# Minibinder substitutions against phage baseplate assembly protein V

The target was phage baseplate assembly protein V from Streptomyces, possibly a single domain of it. The site was a patch of strands and their neighboring loops, engaged by a 67-residue minibinder with three helices.

Target sequence: MSGERRTYYGKFRGIVTHNDGADGRIRATVPDVYGSEESPFALPAVPYAGDGLGLYLIPPVGASVWFEFEQGDADRPVWSGCFWGPNQAPAAHPDQKVLRTDLATVTFDDSAASPDTSGITITVKGLTITLDKNGIEINAGTHGVITLSEDKVTVNGDGLEVM

Starting binder: DRSDEEVRAELLAIFEDYFLNADDDDDRRGRRKLSEAQIERIADNSLNWYIEFGYDDEWLDRVRRRV

The predicted pose of the binder on its target:
């Protein structure tokens, strides 16, 4: 707007409009900078990266993101994190550490007071892998169940037991 | 003074105009159309910001603006 304000410092809120740029680059609406128009492709700021290394977690179209700008330059955007809108977080309690994508969830449940929910769970649709105080289970929901407990290994319950 | 439904409709119209209907005004070859579902997600999250962060008509004017 003003020809006097060409530099942008601090964080700006954006909503992802395209997330298929090379090497984790995204485009977003950032109204306070670009109005209704789309940003240039923004570089990711990630907690771990190297040649073929890192965490590759690119927000989906519609996600809320934080934008920053190299040297305040609106032509050099960086996306540096995400935030949730109301009721969008994948967990409600800090004892639950969750990585959730559209189809898969990994949960570390550190609820020390029990009941028997503490442990690690990996879920894809009806398939689960759990590790908790009772042992390890790989469960496909019907006939495909492998369990490891203190006493034995089973496949489909009594179908195969190894003591 | 605006209902949430009125704000949503305005946000949706703004983003539909840019991402669905404005091909002739865009000389950027890298921009692709978004689906209506994607545009609705963008509008719904923009509305969430409006409600949660206490934005007003001045912010809507900034969203509406073409640069």

The binder's second helix lay across target Arg13, Ile15, Val61 and Phe83, while its third helix and tail followed the target loop from Pro31 to Glu38. Every structure and binding outcome described here was computed, not measured.

Each candidate added one substitution to the best design so far and was compared with it. Substitutions were carried forward only where stated.

## V63L

Once V63L was in the sequence, predicted affinity was far lower. Binder Val63, in the third helix, had rested against target Pro31 and formed a backbone hydrogen bond with target Ser36. Leucine gave no reliable bound arrangement, perhaps because its longer side chain fitted poorly beside this loop.

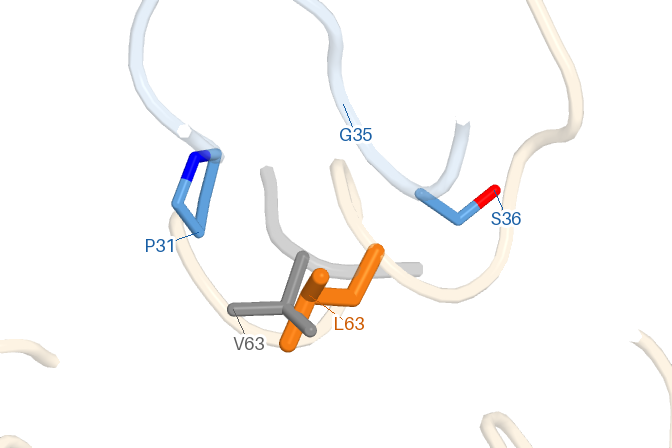
V63L beside target Pro31, Gly35 and Ser36, with the old side chain gray, the new one orange and target residues blue. Throughout, dashed lines are the polar contacts of just the one model drawn; some don't hold up in repeat predictions, and the text doesn't count them.

## W49E

The modeled complex suggested that W49E loosened binding. Binder Trp49, in the second helix, had covered target Arg13, Gly14, Ile15, Ser64 and Phe83, hydrogen bonding to the serine. With glutamate, the binder could not be placed with certainty. Burying a charge on this partly hydrophobic patch was probably costly, despite the nearby arginine.

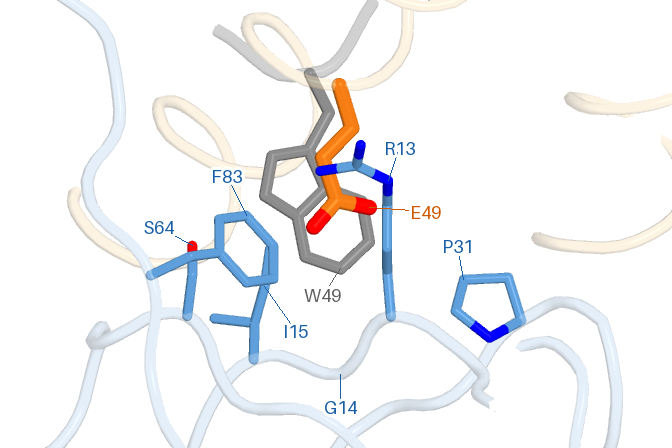
W49E with target Arg13, Ile15, Ser64 and Phe83.

## W49D

Incorporating W49D was predicted to reduce affinity. Aspartate, a shorter acid, likewise left the binder without a dependable position. The shared result suggested that negative charge was a poor replacement for tryptophan's contacts with target Ile15 and Phe83.

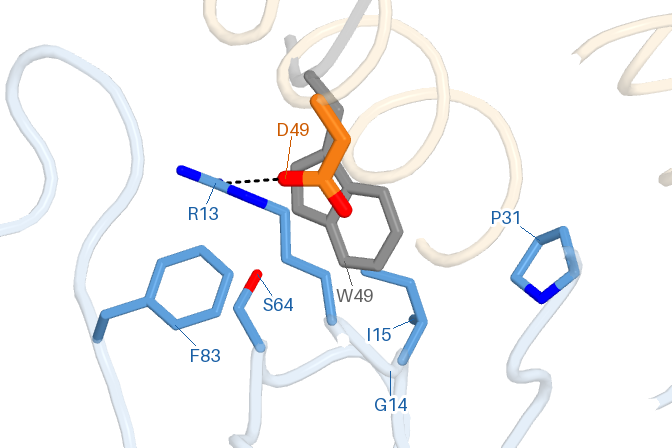
W49D with target Arg13, Ile15, Ser64 and Phe83.

## F53L

With F53L in place, predicted affinity was about the same. Binder Phe53, in the second helix, had touched target Arg13 and Phe83, whereas leucine reached only Arg13. Binder Glu52 gained a salt bridge to that arginine, while contacts with target Val61 thinned. These changes may have offset one another.

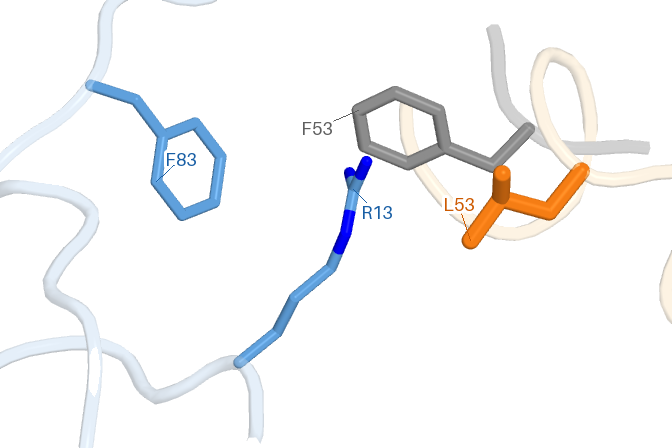
F53L with target Arg13 and Phe83.

## W49Q

Modeling suggested that W49Q left binding essentially unchanged. Glutamine retained contact with target Arg13, Ile15 and Phe83, kept the hydrogen bond to Ser64 and added one to the Gly14 backbone. Since it resembles glutamate in size but is neutral and can donate hydrogen bonds, the acids' trouble probably lay in their chemistry more than in the missing ring.

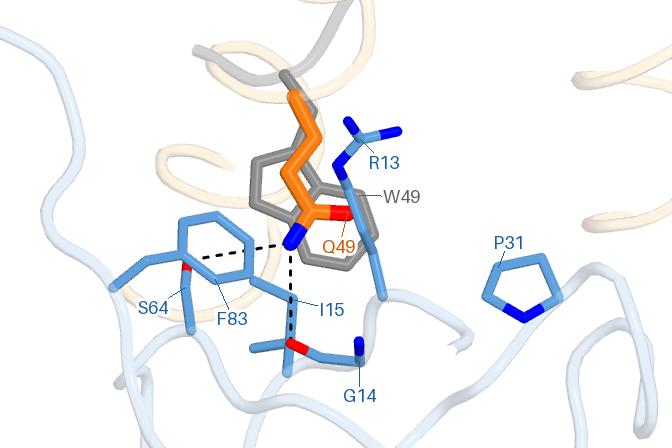
W49Q with target Arg13, Gly14, Ile15, Ser64 and Phe83.

## R32S

Incorporating R32S was predicted to boost affinity. Binder Arg32, in the loop between the first two helices, had leaned on target His18 and formed a salt bridge with target Asp20. Serine gave up that bridge but hydrogen bonded to target His18 and Glu38, also reaching Glu38 through its backbone.

Nearby, binder Arg29 gained contacts with target Pro40 and the Glu38 backbone, although binder Ile42 lost target Thr17 and Val61. The small polar residue may have let the loop settle closer. R32S was carried forward into the following candidates.

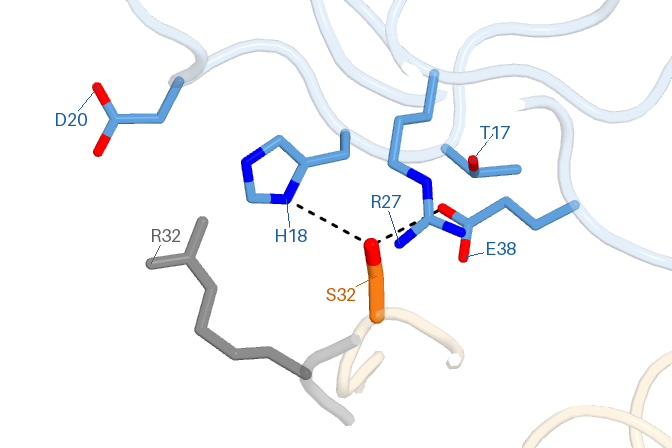
R32S with target His18, Asp20, Arg27 and Glu38.

## Y18R

Once Y18R was introduced, predicted affinity fell sharply. Binder Tyr18, in the first helix, had lain along target Ser36, Glu37 and Glu38, hydrogen bonding to the Glu38 backbone. Arginine contacted only Glu37, forming a salt bridge, while binder Arg29 lost its own bridge to that residue. Charge pairing apparently could not replace the ring's broad fit and hydrogen bond.

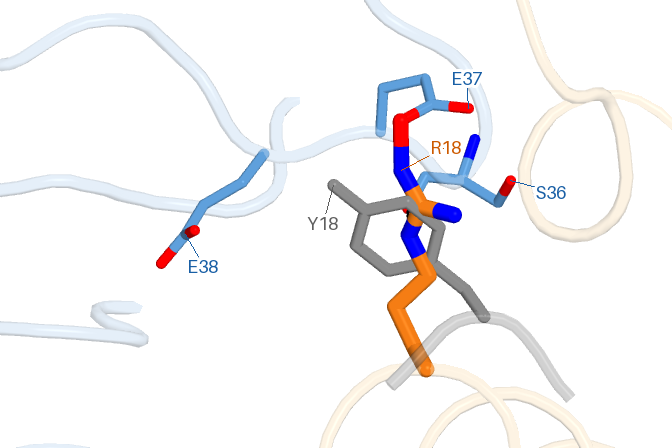
Y18R with target Ser36, Glu37 and Glu38.

## V67R

The model suggested that V67R greatly loosened binding. At the binder's C-terminus, both valine and arginine touched target Tyr34 and hydrogen bonded to target Glu37 through their backbone. Binder Arg29 lost its hold on target Glu37, Glu38 and Pro40, but the local contacts did not explain the drop.

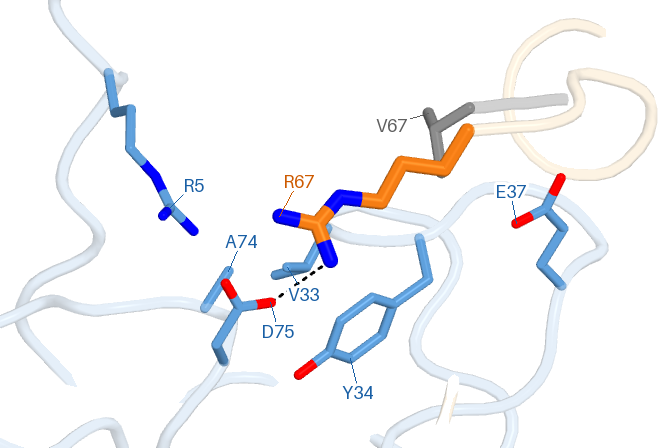
V67R with target Arg5, Tyr34, Glu37 and Asp75.

## V63I

Incorporating V63I was expected to reduce affinity severely. Isoleucine keeps valine's branching and adds just one carbon, yet no trustworthy complex emerged. Together with the leucine result, this suggested little spare room beside target Pro31 and Ser36.

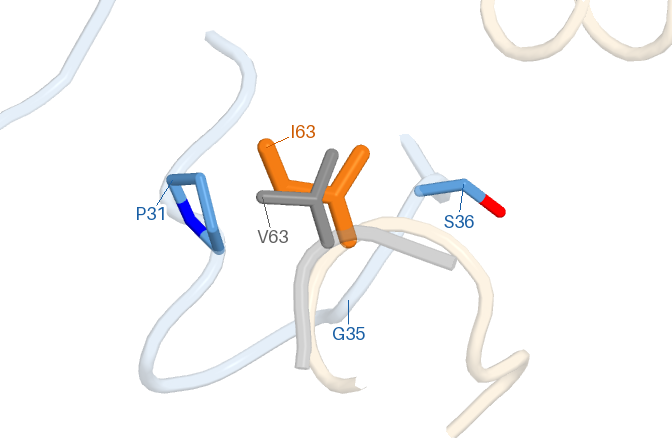
V63I with target Pro31, Gly35 and Ser36.

## V63L on the R32S background

With V63L added to the Ser32 design, predicted affinity was again far lower. This time leucine could be placed, touching target Pro31 and Ser36 and keeping the backbone hydrogen bond. However, binder Tyr55 lost its bond to target Arg13, and binder Arg29 its bonds to target Glu37 and Glu38. The extra bulk may have nudged the binder out of alignment.

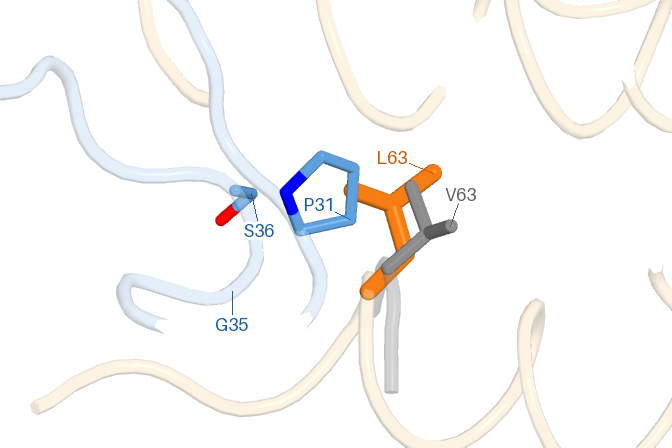
V63L in the Ser32 design, with target Pro31, Gly35 and Ser36.

## W59Y

The modeled complex suggested that W59Y loosened binding considerably. Binder Trp59, in the third helix, had only grazed target Pro31 and Asp32, and tyrosine grazed Pro31 alone. Binder Ile42 even regained target Thr17 and Val61. The contacts did not account for the loss, though tryptophan may have supported the binder's own fold.

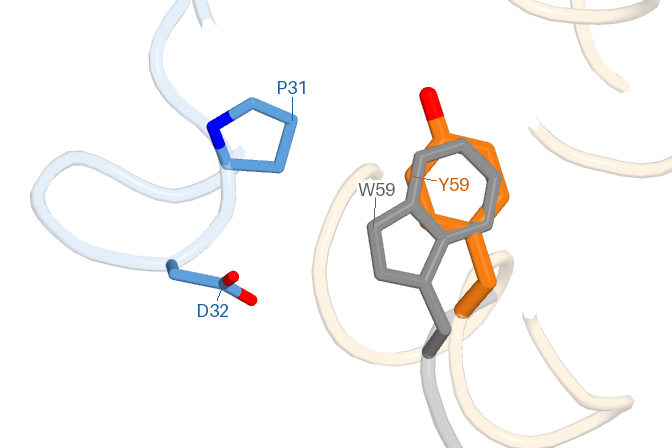
W59Y with target Pro31 and Asp32.

## R65H

Incorporating R65H was predicted to cut affinity substantially. Binder Arg65, in the tail, had held target Ser36 through backbone hydrogen bonding, which histidine only partly preserved. Binder Arg66 also lost its bond to target Ser36, and binder Val67 its bond to target Glu37. The shorter, more rigid side chain seemed to unsettle the whole tail.

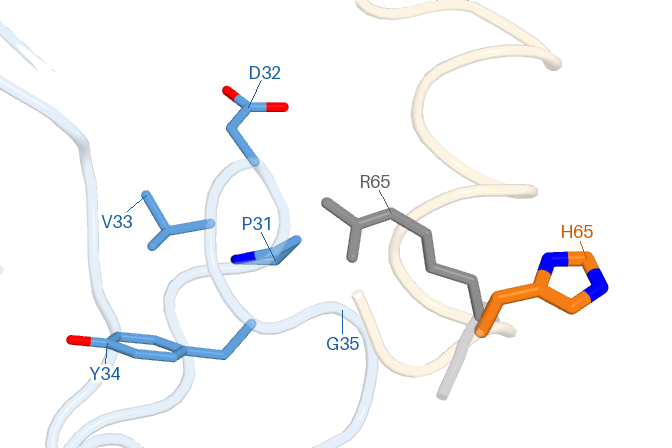
R65H with the target loop from Pro31 to Gly35.

## Q38L

Once Q38L was present, predicted affinity was much lower. Binder Gln38, in the second helix, had touched target Val61, and so did leucine. Pairing hydrophobic side chains might have seemed favorable, but added no new contact. Binder Arg29 lost target Pro40 and the Glu38 backbone, leaving no clear local explanation.

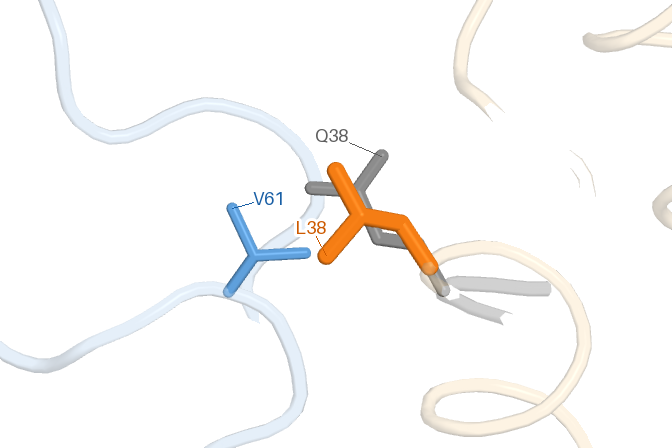
Q38L with target Val61.

## Y55E

Modeling suggested that Y55E weakened binding greatly. Binder Tyr55, in the loop after the second helix, had hydrogen bonded to target Arg13. Glutamate could in principle form a salt bridge there but hardly reached the arginine, probably being too short. Binder Ser32 also lost its bonds to target Glu38.

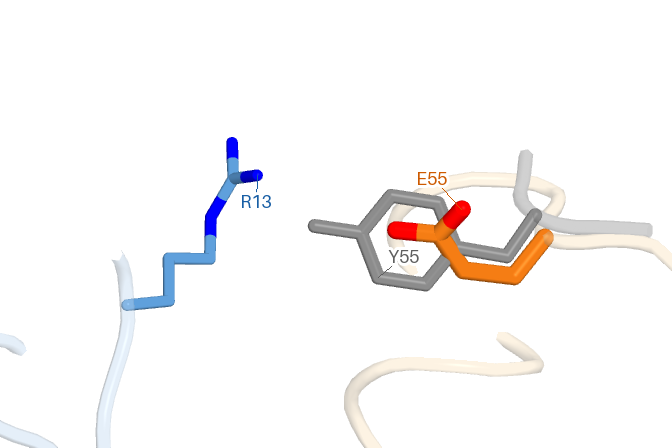
Y55E with target Arg13.

## N45Q

Incorporating N45Q was predicted to raise affinity. Binder Asn45, in the second helix, had hydrogen bonded to target Gln88 and the Gly62 backbone. Glutamine kept both bonds and added contact with target Ile15, while binder Ile42 regained target Thr17 and Val61. The extra methylene plausibly improved packing without sacrificing the amide's partners. N45Q was carried forward alongside R32S.

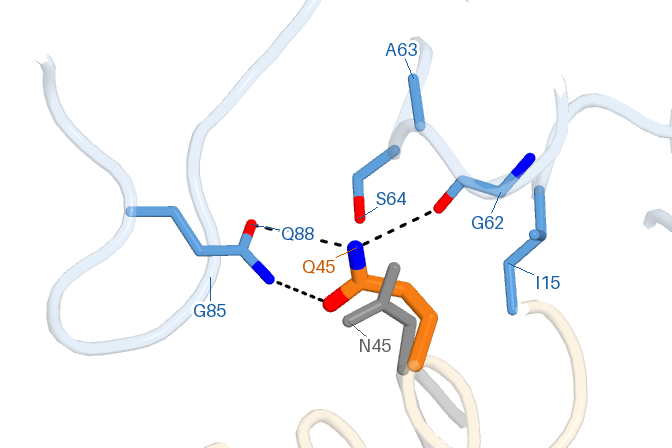
N45Q with target Ile15, Gly62, Ser64 and Gln88.

## Q45R

With Q45R in the sequence, predicted affinity was lower. Arginine kept glutamine's partners and added a hydrogen bond to target Ser64, but binder Ile42 slipped from target Thr17 and Val61. The longer, charged side chain may have crowded this part of the interface, outweighing the added bond.

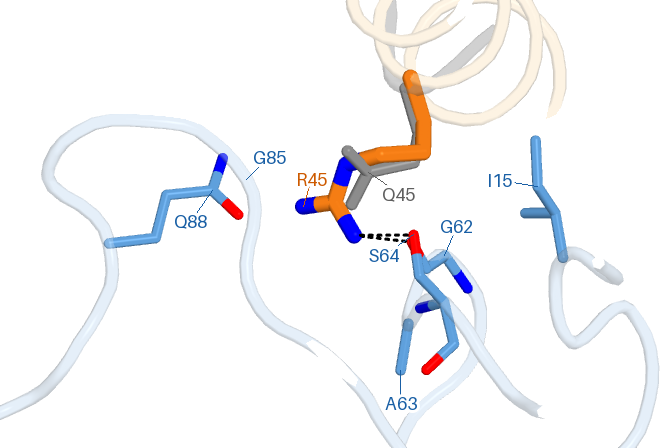
Q45R with target Ile15, Gly62, Ser64 and Gln88.

## R29K

The modeled complex suggested that R29K made little difference to binding. Binder Arg29, in the first loop, had formed a salt bridge with target Glu37, hydrogen bonded to target Arg27 and Glu38, and touched target Pro40. Lysine made no lasting target contact.

Relief of charge repulsion with target Arg27 may have compensated. The result also cautioned against blaming earlier declines on lost Arg29 contacts alone.

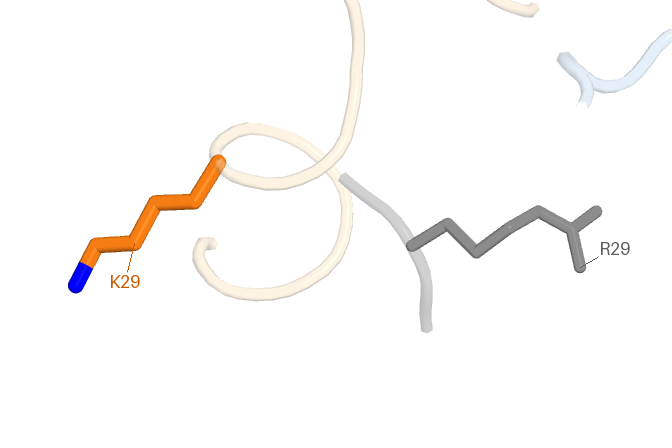
R29K, with the old binder laid onto the new pose and no target residue close enough to be drawn.

## Final design

The best design overall was R32S/N45Q, predicted to bind far better than the starting binder, with a confidently modeled interface.

Final binder: DRSDEEVRAELLAIFEDYFLNADDDDDRRGRSKLSEAQIERIADQSLNWYIEFGYDDEWLDRVRRRV

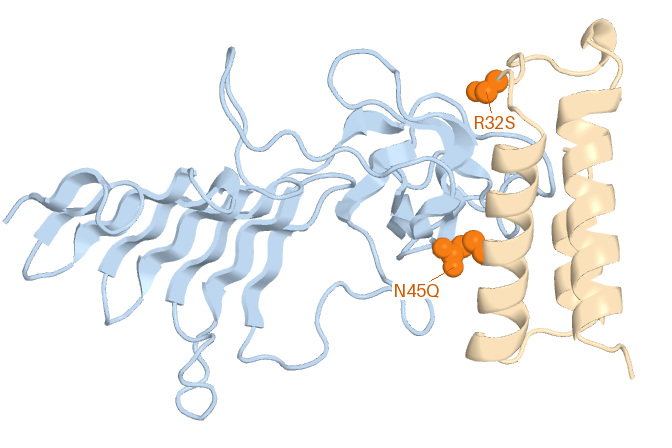
The final complex, with the target pale blue, the binder pale orange and the substituted side chains as orange spheres.

## What the predictions favored

On the target's strands, the predictions favored neutral side chains combining packing with hydrogen bonding: glutamine at binder position 45 by target Ile15, and tryptophan or glutamine at 49 over target Ile15, Ser64 and Phe83. Binder Tyr55 supplied the reach to target Arg13, and a small polar serine at 32 suited target His18 and Glu38.

Along the target loop from Pro31 to Glu38, they favored binder Tyr18, a compact Val63, and a tail retaining Arg65 and Val67. Binder Trp59 and Gln38 were also worth keeping, for less clear reasons, while position 53 tolerated leucine and 29 tolerated lysine.

The changes to avoid were acids at binder positions 49 and 55, extra bulk at 63, and arginine at 18, 45 or 67. An added salt bridge or hydrogen bond did not by itself improve predicted binding.